# Mutations in a nanobody modelled against Cyclin I family member 2

The starting design is a 122-residue nanobody (VHH) modelled on Cyclin I family member 2 from Euteleostomi, whose sequence here may cover only one domain.

Target: MKNPEAAEGRRLVGLLEAALVREARLWKIPILKNGCIQGTDISSLQHQQVILWLGEMSRLFVFCPETYALGVCVLNRMLSTVKAQTKYLKCMAFTSLVLAAKINEEDEVIGSVKDLVVQSGCNFSTAEILRMERIILDKLHWDLYTATPVDFIHIVSHRSTH

Starting design: QVQLVESGGGLVQAGGSLRLSCAASGSNFRIIMTGWYRQAPGKQRELVAVIYSDGYTKYADSVEGRSTISSDNAKNTVYLQLSSLKPEDTAVYYCNARVGYDDDDDTSRFYWGQGTQVTVSS

Predicted structure:
């Protein structure tokens, strides 16, 4: 005789794993050429470091793993689309995470952009972040949701009603 | 908190037209921009058109010349007029709006509607 709570646990893990597989398809790393992301001066090491740094920020802000994953996906798509300079990498990455949070997080979790910048300890201005938000949305053609959010949001919403 | 409700979908013959509506409701909010998206069975969701509160618009190549996005700010409603419809326009159409709650975009959030079905028969 199976424990009903254990069966529900296995089902929820299965749903989460399916959502993460879909997100993994979005974790396409930009093409490298001569040790740098193609078309940029950004090294593989710098890219890895900024992704790890986004993880630290996501934990600091108490964002869910999907928000972090979406933020990394948005960053990587930008790096594959534009000829970014290293000096803008951190701003672009931070803004990618902010957009992901505005899309995925409950209103009570995410504060204002100003609050996030203060918490991060970075020297970004709110104006820089909001300007970068517009650039990212324009460059990605407002297509931040490729392959993910409706099914995952639906799964999460069903859990919260029980 | 803002709710978006799409309407105006339905079955239409190829060459026909539809006007989709996205009505926003809630308290003390403003629409910064609205995007229309569509998702056909087995395909990824794609942008159709976007309109900003200042009137700037942008269209996907697949619908340029066949679509018009417009807004009625007094009703918090955004419209997507689709014309010269083709069977490949068959999809569920969703609106997504960036919504602000004060004088700047700092506290803005994105909201989705539930979708409205458009079916174009050949």
């Amino acid at each position: 005789m199976k424990n009903p709570e254990a069966a529900e646990g296995r089902r929820l893990v299965g749903l989460l794993e399916a959502a993460l597989v879909r997100e993994a398809r979005l974790w396409k790393i930009p093409i490298l050429k001569n040790g740098c992301i193609q078309g940029t001066d950004i090294s593989s090491l710098q890219h890895q470091q900024v992704i790890l740094w986004l993880g630290e920020m996501s934990r600091l802000f108490v964002f869910c793993p999907e928000t972090y994953a979406l933020g990394v996906c948005v960053l990587n798509r930008m790096l594959s689309t534009v000829k970014a300079q290293t000096k803008y990498l951190k701003c672009m990455a931070f803004t990618s995470l902010v957009l992901a949070a505005k899309i995925n997080e409950e209103d009570e979790v995410i504060g204002s952009v100003k609050d996030l910048v203060v918490q991060s300890g970075c020297n970004f201005s709110t104006a820089e972040i909001l300007r970068m938000e517009r650039i990212i949305l324009d460059k990605l053609h407002w297509d931040l949701y490729t392959a993910t959010p409706v099914d995952f949001i639906h799964i999460v919403s069903h859990r919260s009603t029980h | 908190q803002v709710q978006l409700v799409e309407s105006g979908g339905g079955l239409v013959q190829a060459g026909g037209s539809l006007r989709l509506s996205c009505a926003a409701s809630g308290s003390n909010f403003r629409i910064i921009m609205t995007g229309w998206y569509r998702q056909a069975p087995g395909k990824q969701r794609e942008l159709v058109a976007v309109i900003y509160s200042d009137g700037y618009t942008k269209y996907a190549d697949s619908v340029e010349g066949r679509s018009t996005i417009s807004s009625d700010n007094a009703k918090n409603t955004v419209y997507l007029q689709l014309s010269s419809l083709k069977p490949e326009d068959t999809a569920v159409y969703y609106c997504n709006a960036r919504v602000g709650y004060d004088d700047d975009d700092d506290t803005s959030r994105f909201y989705w509607g539930q979708g409205t079905q458009v079916t174009v028969s050949s």

All structures and outcomes described here are model predictions, not experimental measurements. Numbering is sequential along each chain rather than by an antibody scheme.

Binder M33, L47, V50 and Y52 surround target W142, whose backbone hydrogen-bonds to binder Y37. In CDR3, F110 lies against target L99, K102, I103 and W142, while R98 and R109 form salt bridges with target E133 and D107, respectively. Each variant is made from and compared with the working design, the best obtained up to that point. Mutations always refer to the binder.

## D106P

D106P is predicted to impair binding. In CDR3, D106 rests against target S112 and V113 and hydrogen-bonds to the backbone of target V113 and K114. The variant cannot be placed reliably, so its contacts are unknown. Proline lacks an amide hydrogen and restricts the backbone, which may disturb this stretch of loop. The starting design is kept.

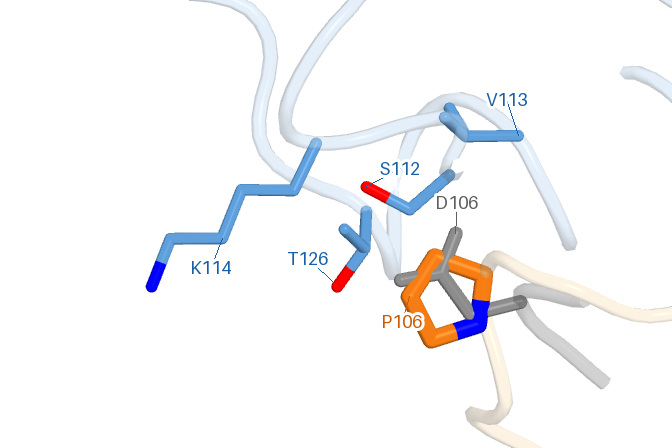
D106P near target S112, V113, K114 and T126, with the old side chain gray, the new one orange and target residues blue. These views use one predicted model apiece and draw its polar contacts as dashes; the text counts only contacts that most of the models share.

## R98Y

With the starting design as the baseline, R98Y greatly raises predicted affinity. In CDR3, R98 pairs with target E133 but also brings its positive charge close to target K102. Tyrosine hydrogen-bonds to both and leans against the lysine, probably relieving repulsion while retaining a polar link.

The pose also shifts. Binder D54 gains a salt bridge with target R134, and binder Y56 reaches target D138 and W142, while binder K58 and D106 lose hydrogen bonds. This variant becomes the working design.

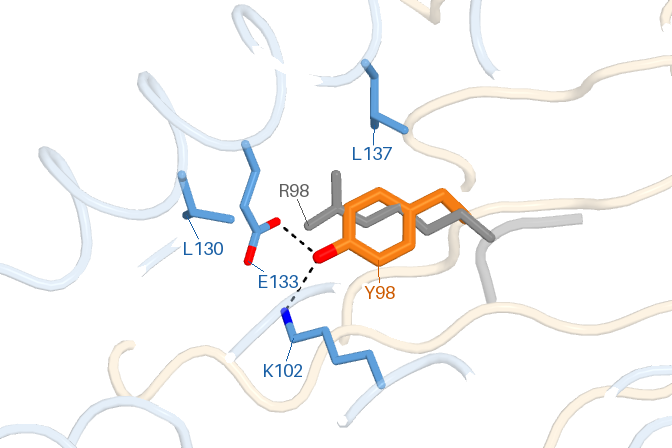
R98Y with target K102, L130, E133 and L137.

## Y52T, K58R and T107Y

According to the prediction, this variant binds better than the working design. In CDR2, T52 gives up the tyrosine's contact with target R134 and its hydrogen bond to target W142, but still touches the tryptophan. Binder position 58 moves from target W142 to H141. In CDR3, the larger Y107 reaches target G111 as well as S112.

Binder Y56 switches to a hydrogen bond with target H141, and binder Y98 gains contact with target L137. No single mutation can be credited, and all three are carried forward.

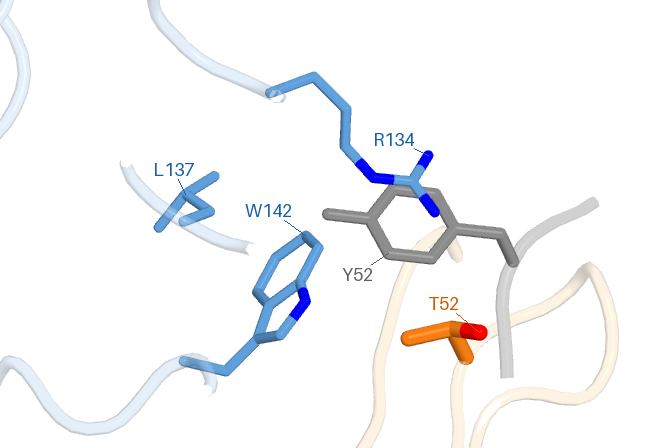
Y52T with target R134, L137 and W142.

## M33A, D102N and D105P

Together, M33A, D102N and D105P are about neutral for predicted binding. In CDR1, alanine still touches target W142, suggesting that methionine's length is unnecessary. Binder positions 102 and 105 in CDR3 make no lasting target contact before or after. Elsewhere, binder Y37 and D106 lose hydrogen bonds to the target backbone, while binder S108 gains one to target K102. The working design is unchanged.

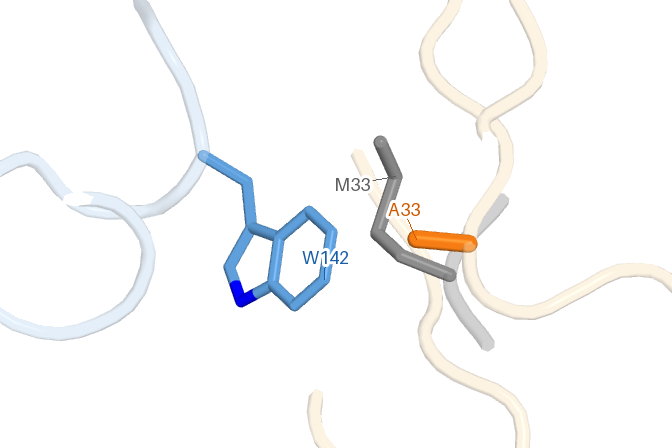
M33A beside target W142.

## M33I, T52S and D105T

This combination, compared with the working design, is predicted to reduce affinity. Binder I33 still meets target W142, but S52, lacking threonine's methyl group, no longer does so consistently. Binder T105 only grazes target L130, and binder D106 leaves target V113. Poorer packing around the tryptophan is a plausible cause, though no mutation is isolated. None is retained.

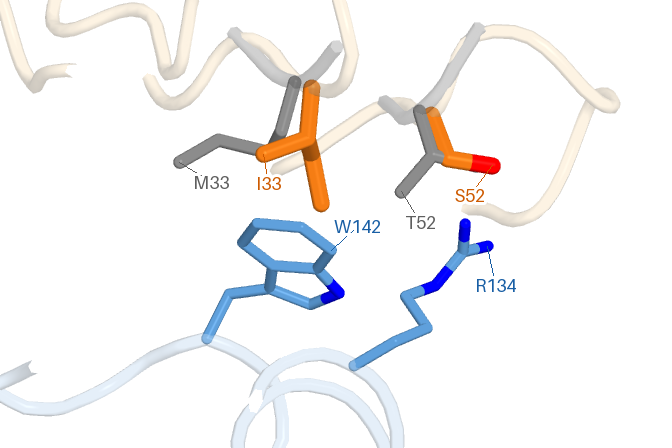
M33I and T52S with target R134 and W142.

## D104A, Y107F, R109S and F110E

These CDR3 mutations severely impair predicted binding and leave the pose uncertain. Binder D104 has no stable contact to lose, and Y107 lies against target G111 and S112. R109S removes the charge that pairs with target D107, while F110E puts a carboxylate where a ring meets target K102, I103 and Y145. These last two changes are the likeliest causes on chemical grounds. The variant is discarded.

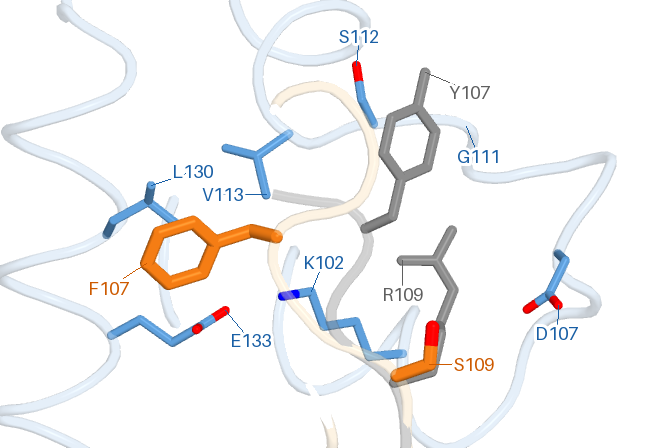
Y107F and R109S, with the variant laid onto the earlier design's pose, near target K102, D107, G111, S112, V113, L130 and E133.

## M33A, R58N, Y101L and D105P

With the working design as the baseline, this set raises predicted affinity. Binder N58 keeps the arginine's contact with target H141 and adds a hydrogen bond to its backbone, a task suited to a short amide. Binder A33 still touches target W142, L101 makes no persistent contact, and P105 just brushes target L130.

Binder D106 moves from target V113 to T126, and binder Y107 gains a hydrogen bond to target D107. M33A and D105P appeared earlier in a neutral set, which points tentatively to R58N or Y101L. All four enter the working design.

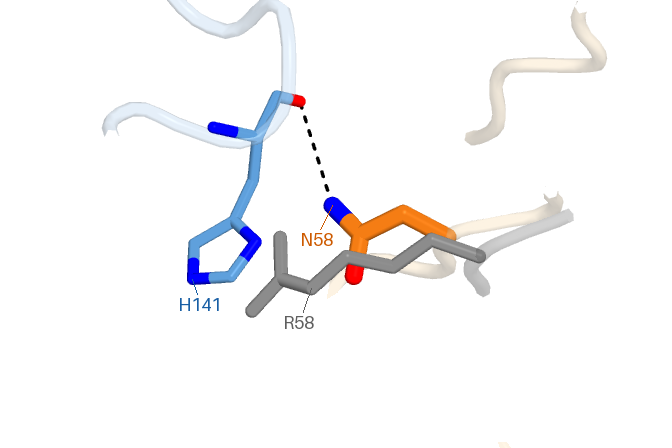
R58N beside target H141.

## Y98F, S108T, R109P and F110Y

According to the prediction, this CDR3 variant binds far worse than the working design. Binder F98 keeps nonpolar contacts with target L137 and W142 but has no hydroxyl to bond with target K102 and E133. Binder P109 forfeits the salt bridge to target D107 and the hydrogen bond to the backbone of target G111.

Binder T108 and Y110 preserve their predecessors' contacts, with T108 adding a bond to target E133. The polar losses at 98 and 109 are therefore the more likely causes. The mutations are dropped.

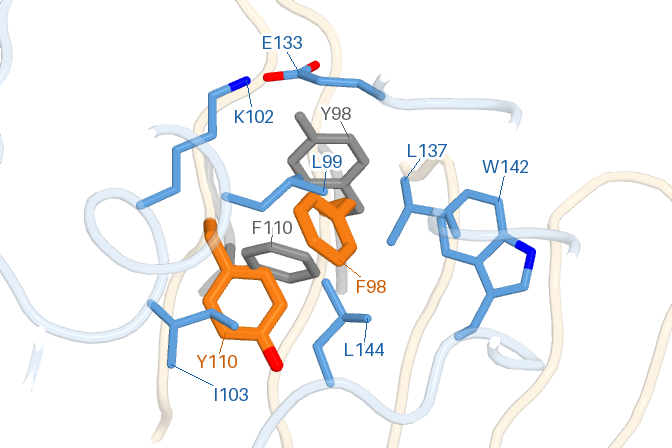
Y98F and F110Y with target L99, K102, I103, E133, L137, W142 and L144.

## N58Y, Y98K, S108Q and F110L

This set is a large loss for predicted binding. No dependable pose emerges, so only the old contacts can guide interpretation. Y98K restores a positive charge where the tyrosine meets target K102, F110L removes the ring against target K102 and I103, and N58Y replaces the amide bonded to target H141. S108Q alters another partner of target K102. Several effects may combine, and the working design stands.

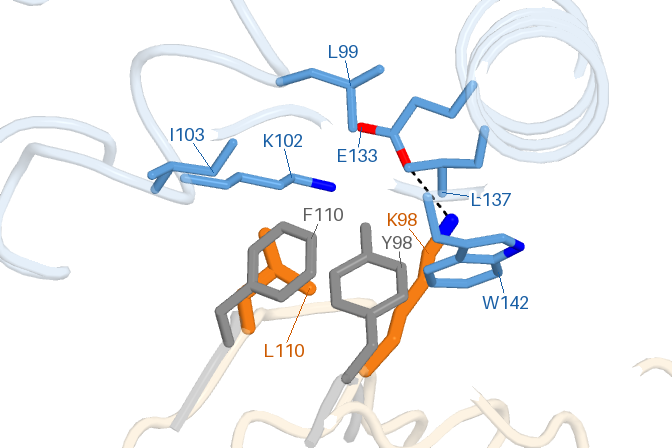
Y98K and F110L with target L99, K102, I103, E133, L137 and W142.

## Y56F, N96R and Y107F

These mutations, compared with the working design, are predicted to leave affinity about the same. Binder F56 loses the hydrogen bond to target H141, but its ring lies against target H141 and W142. Binder F107 loses its hold on target D107, against which binder R109 now settles. At the base of CDR3, R96 makes only glancing contacts where asparagine had no steady ones. Neither hydroxyl appears essential, although compensation is possible. The set is not adopted.

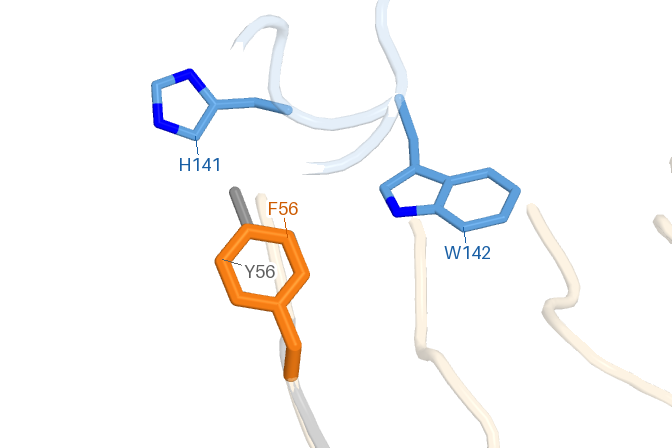
Y56F with target H141 and W142, the old binder laid onto the new pose.

## F110R

F110R alone sharply impairs predicted binding. Phenylalanine lies against target K102 and I103, whereas arginine keeps only I103. The backbone of binder S108 also loses its hydrogen bond to target K102. A flexible cation is probably a poor substitute for a ring between an isoleucine and a positively charged lysine. F110 is retained.

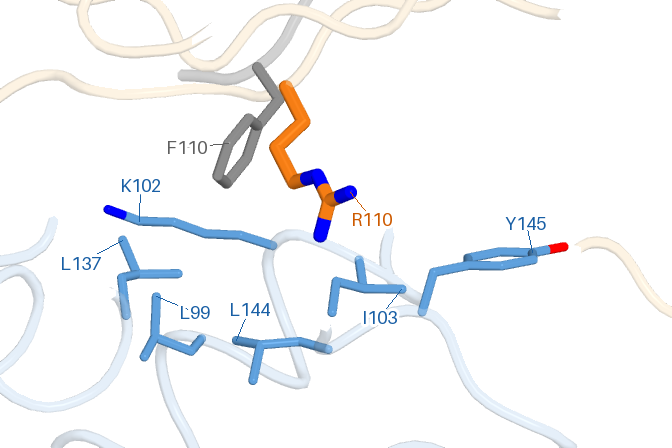
F110R with target L99, K102, I103, L137, L144 and Y145.

## S108Q

S108Q keeps predicted affinity near that of the working design. Glutamine loses serine's side-chain hydrogen bond to target K102, but the bond from the binder backbone persists. The side-chain bond thus appears dispensable. Serine stays in place.

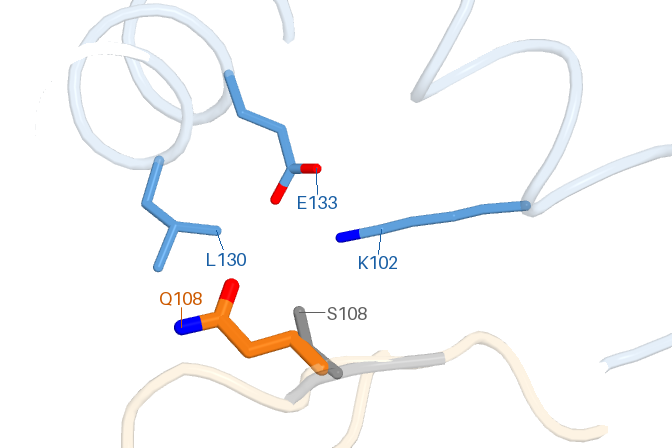
S108Q with target K102, L130 and E133.

## Y107V

According to the prediction, the Y107V variant binds worse than the working design. Tyrosine contacts and hydrogen-bonds to target D107, while valine touches target S112 instead. Nearby, binder D106 leaves target L130 and binder S108 loses a bond to target K102.

Phenylalanine also gave up the target D107 contact, yet was tolerated in a combined variant. The cost may therefore lie in how a small, branched residue shapes the loop. Y107 is kept.

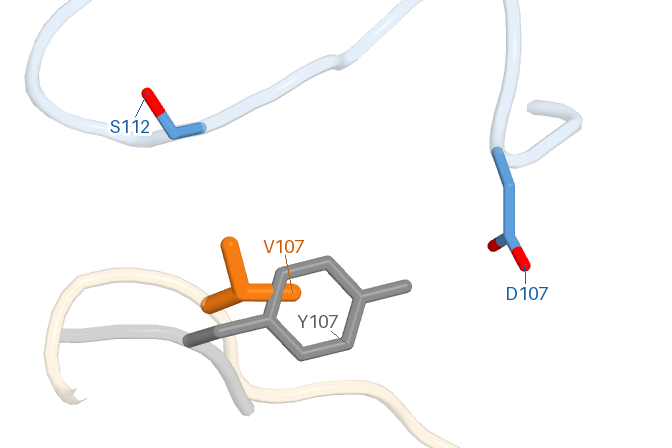
Y107V with target D107 and S112.

## A33V, Y56E and N58I

This combination is a major loss for computed binding. Binder E56 loses the tyrosine's contacts with target H141 and W142, and binder I58 touches H141 but cannot reproduce the amide's hydrogen bond. Binder V33 still meets target W142. Binder T52 also leaves the tryptophan, and the salt bridge from binder D54 to target R134 disappears. The CDR2 face seems to loosen as a whole, and the variant is set aside.

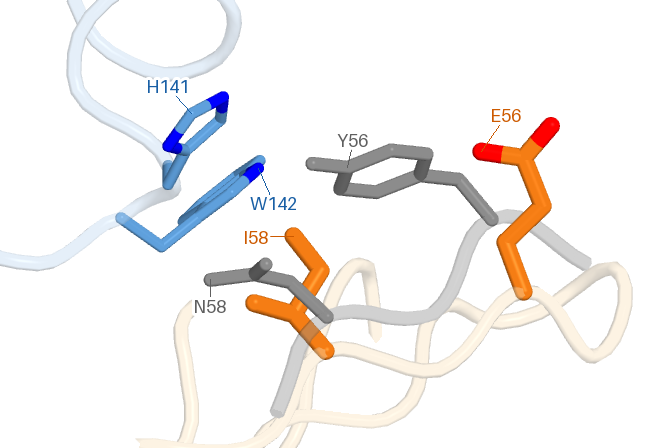
N58I and Y56E with target H141 and W142.

## N58Y, Y98T and F110L

This set, compared with the working design, is predicted to reduce affinity greatly. Binder T98 touches only target W142, apparently too short to reach target K102, E133 and L137. Binder L110 keeps target I103 and gains Y145 but leaves K102, as does the backbone of binder S108. Binder Y58 contacts target H141 without a hydrogen bond. Weakened engagement of the lysine is a likely contributor. Nothing is carried forward.

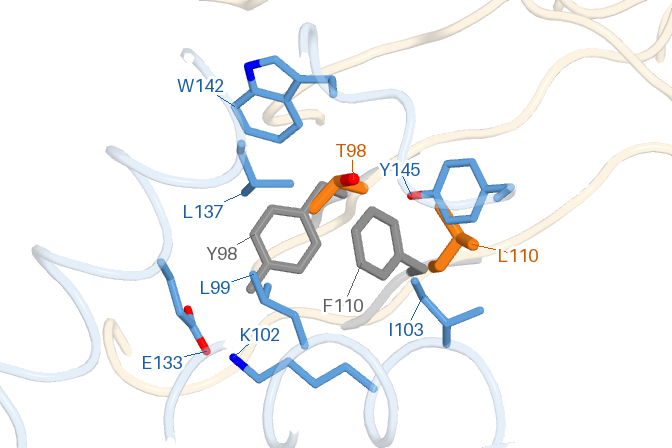
Y98T and F110L with target L99, K102, I103, E133, L137, W142 and Y145.

## A33G, N58K and D106S

These mutations have little net effect on predicted binding. All three contacts become marginal: binder G33 with target W142, binder K58 with target H141, and binder S106 with target T126 and L130. The hydrogen bond from binder position 58 is also lost. The contacts do not explain the neutral result, but it suggests that these positions are secondary. The working design remains as it is.

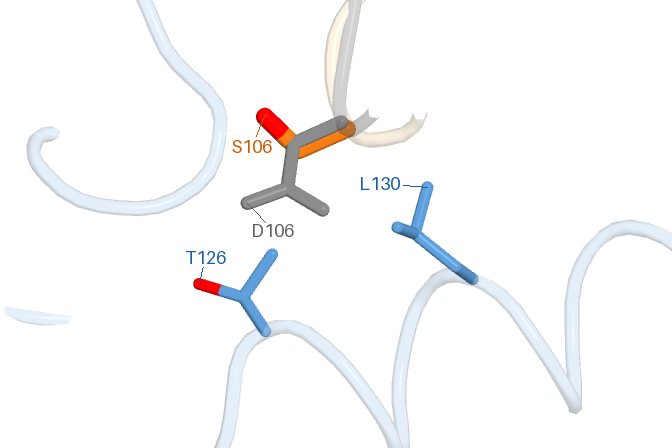
D106S with target T126 and L130.

## I32F

Against the working design, I32F lowers predicted affinity. In CDR1, isoleucine only skims target R134 and W142, and phenylalanine makes no sustained contact. Binder Y98, however, loses both its hydrogen bond and its packing with target K102, although binder S108 gains a bond to target E133. The larger ring may act indirectly by displacing CDR3. I32 is retained.

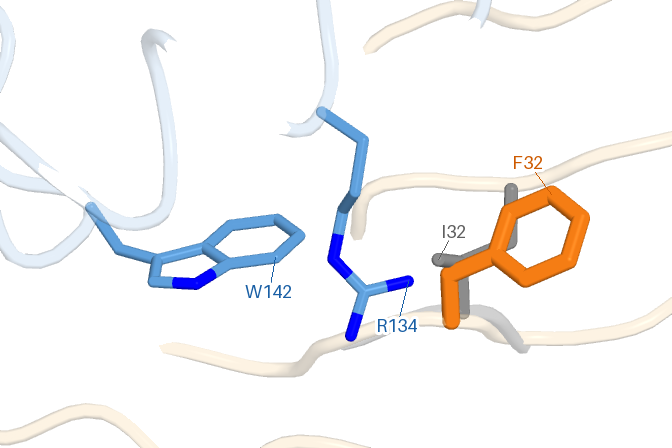
I32F with target R134 and W142.

## The final design

The best design overall carries M33A, Y52T, K58N, R98Y, Y101L, D105P and T107Y. It is predicted to bind far better than the starting design, with a confidently modelled interface.

Final design: QVQLVESGGGLVQAGGSLRLSCAASGSNFRIIATGWYRQAPGKQRELVAVITSDGYTNYADSVEGRSTISSDNAKNTVYLQLSSLKPEDTAVYYCNAYVGLDDDPDYSRFYWGQGTQVTVSS

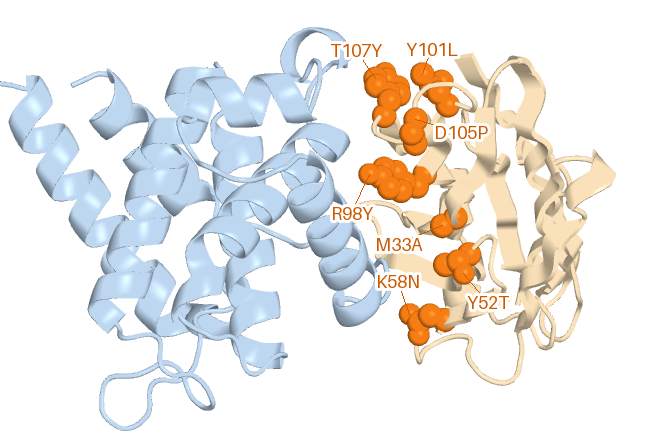
The final complex, with the target pale blue, the binder pale orange and side chains that differ from the start as orange spheres.

## What the target wants from a binder

The predictions favor aromatic residues at binder positions 98 and 110, both against target K102. Tyrosine at 98 hydrogen-bonds to target K102 and E133 while contacting L137 and W142, and phenylalanine at 110 covers target I103. Arginine fares much worse at either position. Binder R109 supplies a salt bridge to target D107, and its replacements, tested only in combination, all accompany large predicted losses. Binder position 107 favors an aromatic residue over valine.

Around target H141 and W142, the favored arrangement has a small residue at binder position 33, threonine at 52, a ring at 56 and asparagine at 58, although lysine appears tolerable there. These preferences come from combined variants and are less certain. Binder D54 pairs with target R134, and framework residues Y37 and W112 contact target Y145.

The predictions argue against positive charge at binder positions 98 and 110, loss of the ring at 56, phenylalanine at 32 and, at least in the starting pose, proline at 106. They leave more freedom at 108 and in the CDR3 stretch around 102 and 105.